Student: The target is an ACB domain-containing protein from Agaricomycotina: MSAFDKAVAIVKALPADGPTKPTQDQQLEFYGLFKQANEGDCTGPAPGAFNFTAKYKYNAWKKLEGMSKDDAKAKYVALLKSMLEKADDADSKKALEELSA

The starting design is an 81-residue minibinder: SEFERVFNKTAEHTKKVENKNLKKRLELLLSLVKEAVKKPTPKLIKTIKDLAFEASIMIDNDDELEDLVHEMMILFMKIVQ

The two are predicted to dock like this:
């Protein structure tokens, strides 16, 4: 299981109100990196202006245009590590160990 | 009502969600929206808005669900203003 696959699983399992809760900007950054890592450059049309969350998601992916899939995977893992290292709780330390195993 | 119709469609679509963590968040969102329509408070409304954003970020390649959640939140906010 790759470090990226482990990181995705950890991010998806993060508790909503835990000490490592990502900010909305970080949530968007994780989303954009996930799409770039799995699908490459965003090629679809921008969503309608009235669905702000869909627009934010599209922009978070689109701005990564040109980034390789491997680089996107690496940046995803690095973002998660940075968040977990800042948290000083047992769950974050366990997640860091799992990510490095 | 239009809200009830969209709420019910969102709930039905949520039953089909394969991502367990997304499903759990959507089920919680639906439960809190139902509570807040009856007993709105500023704290509950803020929790619902934050949870809806988190759930929407987790939706991937499901335009119908993404649109349903968005529409439900628009109608919900009109009710609880």
């Amino acid at each position: 299981m790759s470090a990226f696959d482990k990181a995705v699983a950890i991010v998806k399992a993060l508790p909503a109100d835990g000490p490592t809760k990502p900010t909305q900007d970080q949530q968007l950054e994780f989303y954009g990196l996930f799409k770039q890592a799995n699908e490459g450059d965003c090629t679809g049309p921008a969503p309608g202006a009235f669905n702000f969350t869909a627009k934010y998601k599209y922009n978070a992916w689109k701005k990564l245009e040109g980034m390789s899939k491997d680089d996107a995977k690496a940046k995803y893992v690095a973002l998660l590590k940075s968040m977990l290292e800042k948290a000083d709780d047992a769950d974050s330390k366990k997640a860091l160990e799992e990510l490095s195993a | 009502s239009e809200f009830e119709r969209v709420f019910n469609k969102t709930a039905e679509h949520t039953k089909k969600v394969e991502n367990k963590n997304l499903k759990k968040r959507l089920e919680l969102l639906l439960s809190l929206v139902k509570e807040a329509v009856k007993k709105p408070t500023p704290k509950l409304i803020k929790t619902i808005k934050d949870l809806a954003f988190e759930a929407s970020i987790m939706i991937d390649n499901d335009d119908e669900l993404e649109d349903l959640v968005h529409e439900m939140m628009i109608l919900f906010m009109k009710i609880v203003q």

Where do they meet?

Tutor: On a mostly helical target surface, where Leu28, Tyr31, Thr53 and Ala54 offer packing among polar Gln24 and Gln27 and positively charged Lys12, Lys35 and Lys57. All structures and binding effects here are computed predictions, not measurements.

Student: With that design as the template, what do F53S and H70L do in the first round?

Tutor: Predicted affinity falls sharply. Binder Phe53 originally rests against target Gln24, Gln27, Leu28 and Thr53, while binder His70 hydrogen-bonds to the backbone of target Phe50. Serine lacks the ring and leucine cannot make that bond, so either may hurt, though the variant cannot be placed reliably.

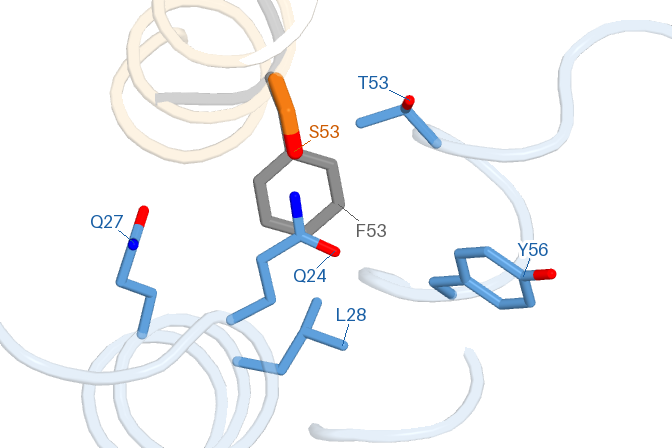
F53S laid onto the template's pose near target Gln24, Leu28 and Thr53, with the old side chain gray, the new one orange and target residues blue. Here and below, any dashes link polar atoms that lie close in one sampled model; the text follows the consensus of the predictions, so the two can differ.

Student: What about N21Q with I57K?

Tutor: The pair is strongly disfavored by the calculation, and its position is uncertain. In the template, Asn21 contacts target Lys12, and Ile57 lies against target Gln27, Leu28 and Lys57. A positive charge beside that leucine and lysine is a plausible problem.

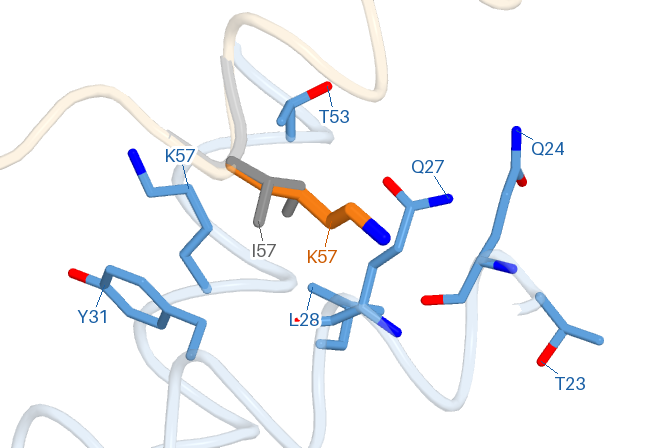
I57K laid onto the template's pose near target Gln27, Leu28 and Lys57.

Student: And F53Y alone?

Tutor: Predicted affinity rises, making this the template. The ring keeps target Gln24 and Thr53 but trades Gln27 and Leu28 for Tyr56. Binder Glu54 also gains a hydrogen bond to target Gln24, which may contribute.

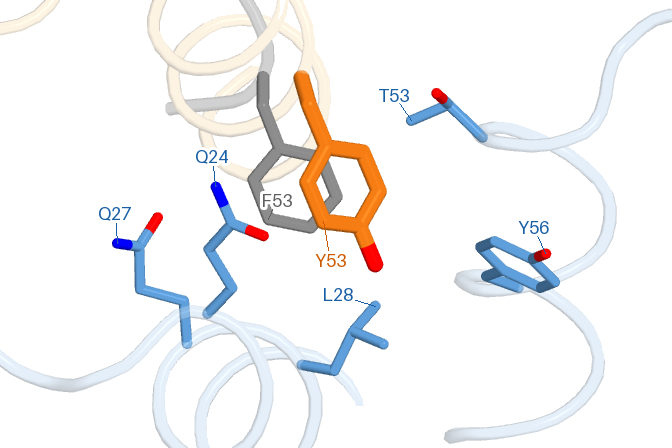
F53Y beside target Gln24, Thr53 and Tyr56.

Student: What follows from N19D, Y53F and I57V together?

Tutor: The design is more likely to bind, by the model, and becomes the template. Binder Asn19 only grazes target Lys12, whereas Asp19 forms a salt bridge with it. The restored Phe53 regains target Gln27 and Leu28, and the smaller Val57 meets target Tyr31 instead of Leu28. No single edit can take the credit.

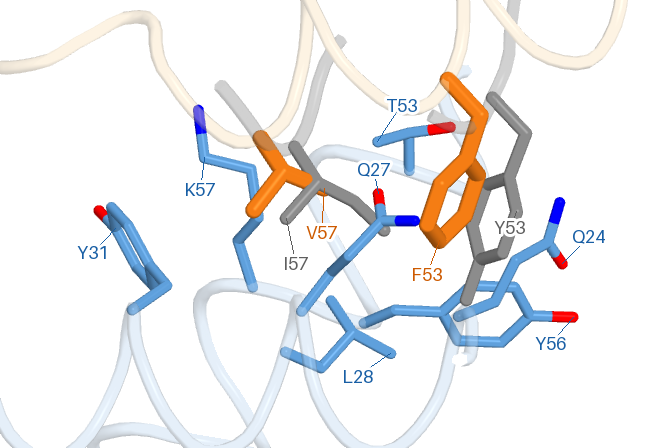
Y53F and I57V among target Gln27, Leu28, Tyr31 and Thr53.

Student: How do N21L, I59Y and E66V fare?

Tutor: The predicted effect is strongly negative. Binder Val66 gives up glutamate's salt bridge to target Lys57, and Tyr59 lacks isoleucine's backbone hydrogen bond to that lysine. It lies instead against target Lys12, which binder Leu21 now scarcely reaches. Losing those polar links probably costs affinity.

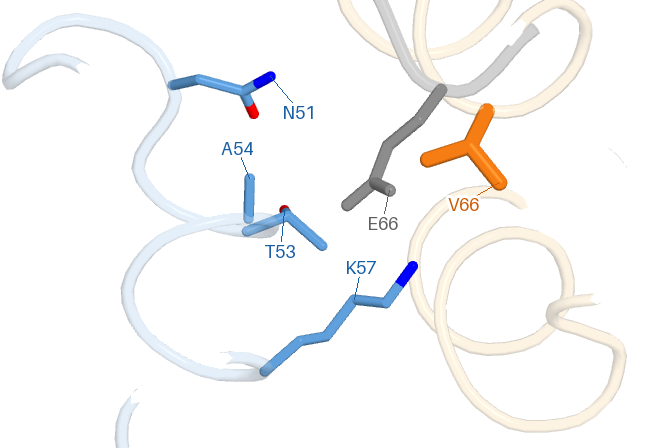
E66V near target Ala54 and Lys57.

Student: What does E66F do?

Tutor: It is favored by the calculation and joins the template. The salt bridge disappears, but the ring keeps contact with target Ala54 and Lys57 and extends over Asn51 and Thr53. Broader packing seems to outweigh both the lost charge pair and binder His70's lost hold on target Phe50.

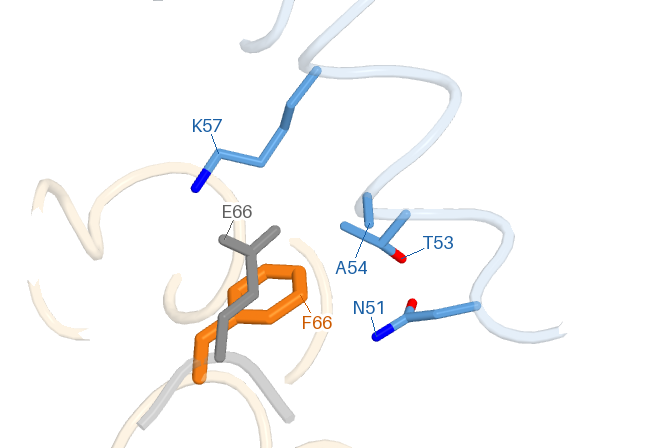
E66F with target Asn51, Thr53, Ala54 and Lys57.

Student: Suppose the edits are D19L and E54D?

Tutor: Binding becomes much less likely, by the model, with no dependable arrangement of the complex. Leucine cannot keep binder Asp19's salt bridge to target Lys12, and aspartate may be too short to reach target Gln27 as Glu54 does.

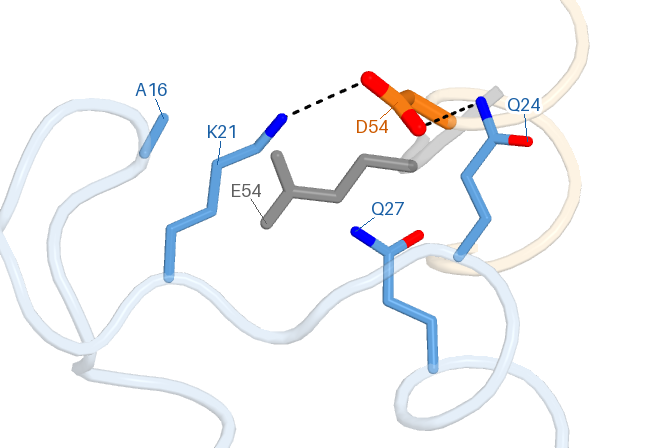
E54D near target Lys21, Gln24 and Gln27.

Student: How about R25Q, F53W and F66V?

Tutor: Predicted affinity drops steeply. Binder Gln25 loses arginine's hydrogen bonds to the target backbone at Lys12 and Leu14, and Val66 only skims the patch that phenylalanine covers. Binder Trp53 still packs and hydrogen-bonds to target Gln27, so it is not clearly to blame.

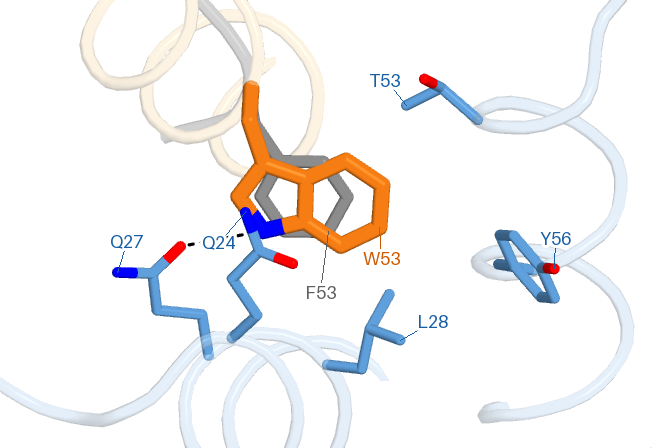
F53W beside target Gln27, Leu28 and Tyr56.

Student: And a round with D50T and F53N?

Tutor: The calculation heavily disfavors it and gives no trustworthy placement. Binder Asp50 hardly meets target Gln24, whereas Phe53 is well packed, so replacing the ring with a small polar amide is the likelier cause.

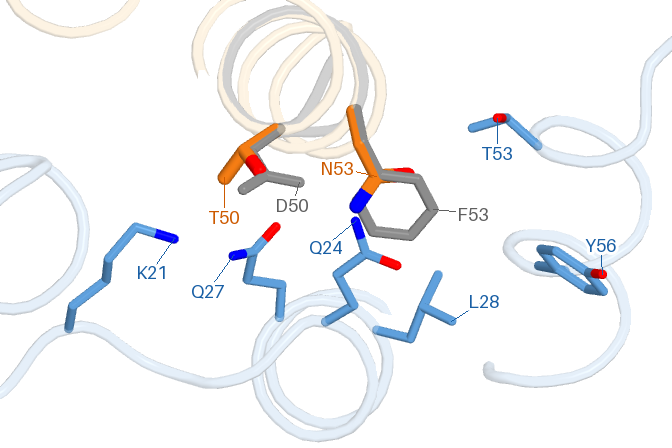
F53N and D50T laid onto the template's pose near target Gln24, Leu28 and Thr53.

Student: What happens with N21H and S56M?

Tutor: Predicted affinity is about level, so the template stays. Binder His21 touches target Lys12 and Ala13 just as asparagine does. Met56 keeps the binder's backbone hydrogen bond to target Lys57 and adds contact with Thr53, without evident benefit to the pair.

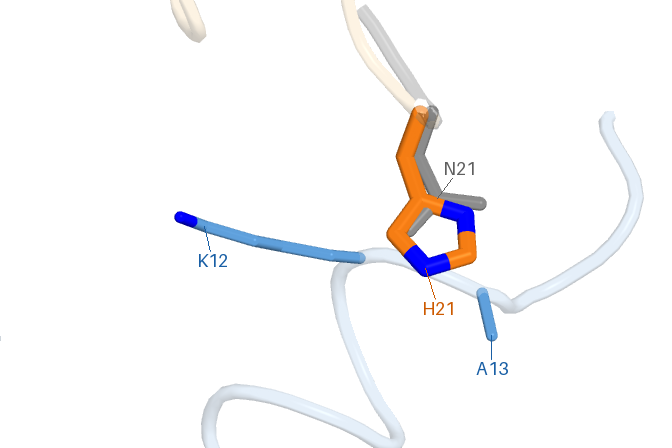
N21H beside target Lys12 and Ala13.

Student: What about R25K?

Tutor: The predicted effect is roughly neutral, and the edit is not kept. Arginine hydrogen-bonds to the target backbone at Lys12 and Leu14, lysine only at Leu14. Another long, positive hydrogen-bond donor apparently suffices.

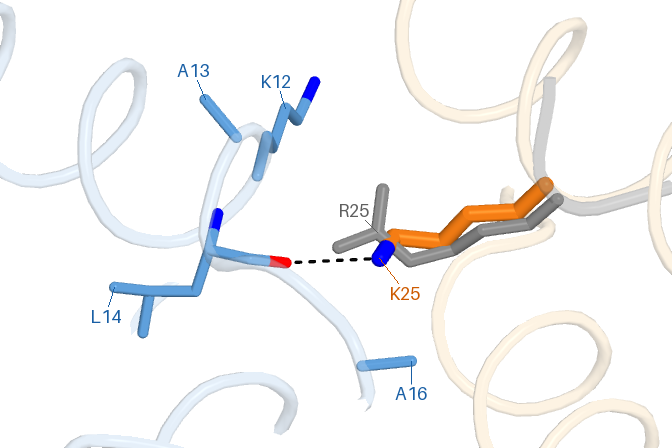
R25K near target Lys12 and Leu14.

Student: And N21Q paired with H70Q?

Tutor: Predicted affinity rises, and both enter the template. The contacts do not explain why: binder Gln21 keeps target Lys12 and Ala13, Gln70 has less contact with target Asn51 than histidine, and binder Phe53 and Phe66 lose some packing. The result does suggest that I57K is the trouble in the second round.

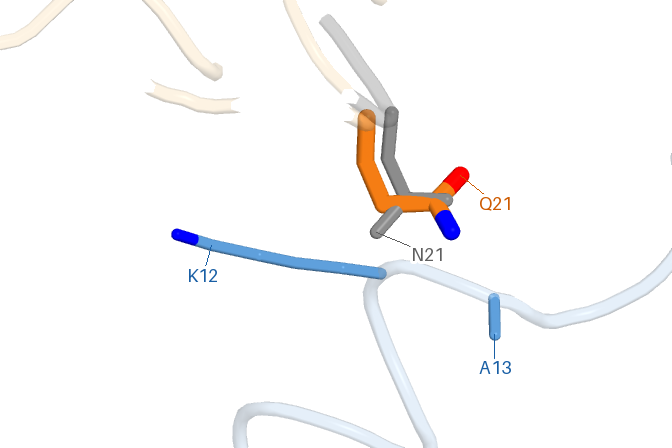
N21Q beside target Lys12 and Ala13.

Student: What comes of R25W, F66Y and D67Q?

Tutor: This variant is far less likely to bind, by the model. Binder Trp25 swaps arginine's bond to the backbone of target Lys12 for packing against Ala16, Lys21 and Gln27. Binder Tyr66 hydrogen-bonds to the backbone of target Ala54 but leaves Thr53, while position 67 makes no lasting contact either way. Binder Asp19 also loses its salt bridge, so the bulkier residues may unsettle the fit.

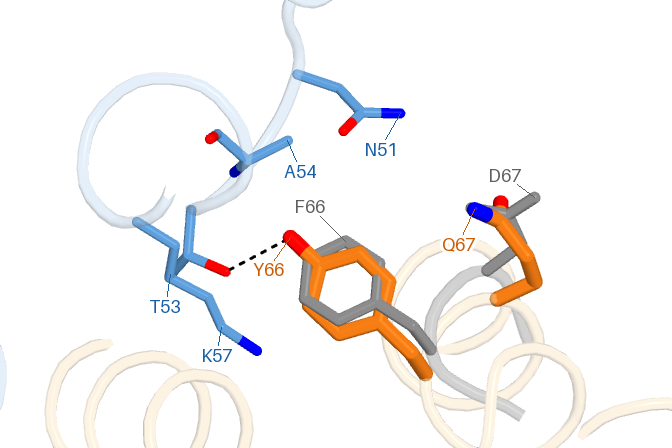
F66Y and D67Q near target Asn51, Thr53 and Ala54.

Student: How does F53L fare alone?

Tutor: Its predicted effect is strongly negative, leaving no reliable pose. Leucine is hydrophobic too, so the packing against target Gln24, Leu28 and Thr53 seems to need the size and flat face of a ring.

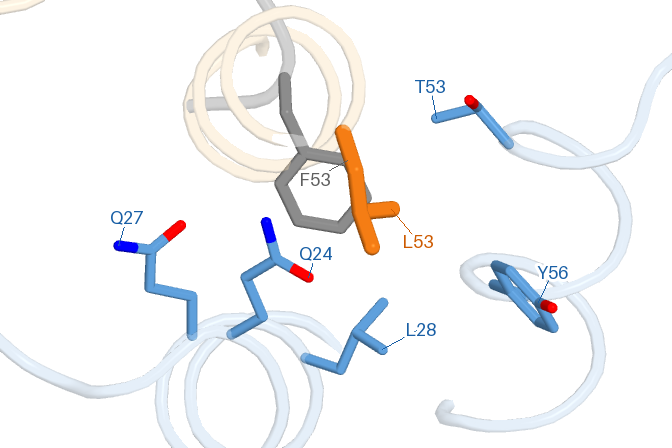
F53L among target Gln24, Leu28 and Thr53.

Student: And D60Y?

Tutor: Predicted affinity falls a long way, and the binder's placement becomes uncertain. Binder Asp60 forms a salt bridge with target Lys35, despite sitting near negatively charged Glu39. Tyrosine removes both attraction and repulsion; presumably the bridge matters more, or the ring does not fit.

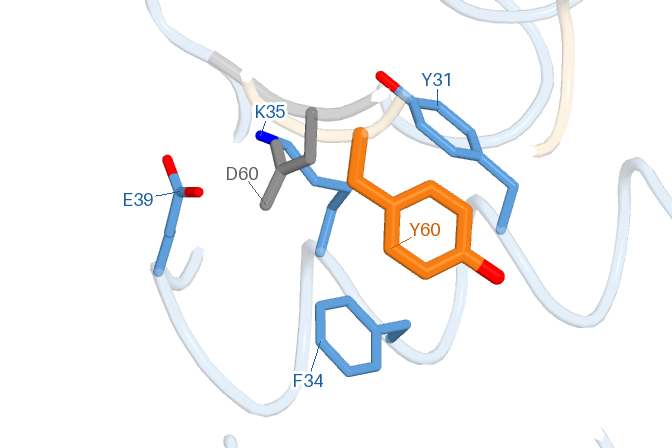
D60Y near target Lys35 and Glu39.

Student: What do S56M, I59L and F66Y do together?

Tutor: They are disfavored by the calculation. Binder positions 56 and 59 keep their backbone bonds to target Lys57, Met56 reaches target Thr53, and Tyr66 trades packing for a bond to target Ala54's backbone. But the binder shifts, and its Asp19, Gln21 and Arg25 lose contacts with target Lys12, which may explain the decline.

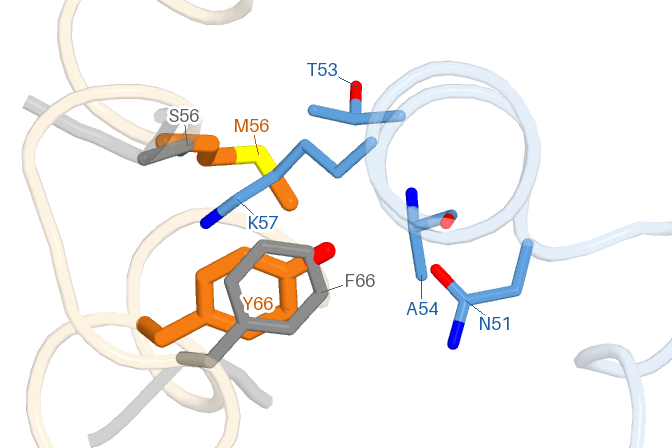
F66Y and S56M with target Thr53, Ala54 and Lys57.

Student: What about I59E?

Tutor: Binding is much less likely, by the model. Binder Glu59 loses the backbone hydrogen bond to target Lys57 and merely brushes Tyr31, while binder Val57 comes away from target Leu28 and Tyr31. Isoleucine may help hold this loop in shape, so a side chain can matter even where the backbone makes the contact.

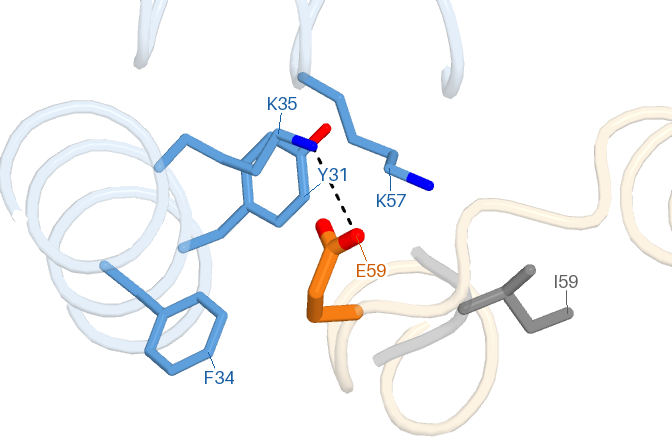
I59E near target Tyr31, Lys35 and Lys57.

Student: Which design ranks best overall?

Tutor: The template carrying N19D, N21Q, I57V, E66F and H70Q. Its interface is confidently modelled, and its predicted affinity is far above the start's. Its sequence is: SEFERVFNKTAEHTKKVEDKQLKKRLELLLSLVKEAVKKPTPKLIKTIKDLAFEASVMIDNDDELFDLVQEMMILFMKIVQ

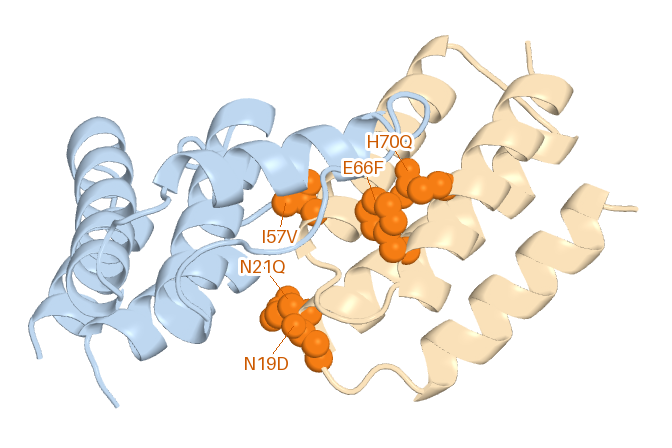
The whole final complex, with the target pale blue, the binder pale orange and side chains that differ from the start as orange spheres.

Student: So what does this target want from a binder?

Tutor: The predictions favor an aromatic ring at binder position 53, phenylalanine or tyrosine, against target Gln24 and Thr53, and phenylalanine at binder 66 over target Thr53 and Ala54. A compact hydrophobic residue at binder 57 suits target Leu28 and Tyr31, while the neighboring binder backbone, including Ile59, hydrogen-bonds to target Lys57.

Around that core, they favor aspartates at binder 19 and 60, facing target Lys12 and Lys35, and arginine or lysine at binder 25 to reach the target backbone. Glutamines at binder 21 and 70 are favored as a pair.

They argue against a nonaromatic residue at binder 53, glutamate at 59 and tyrosine at 60. Lysine at 57 and valine or tyrosine at 66 also look unpromising, though each appears only alongside other edits.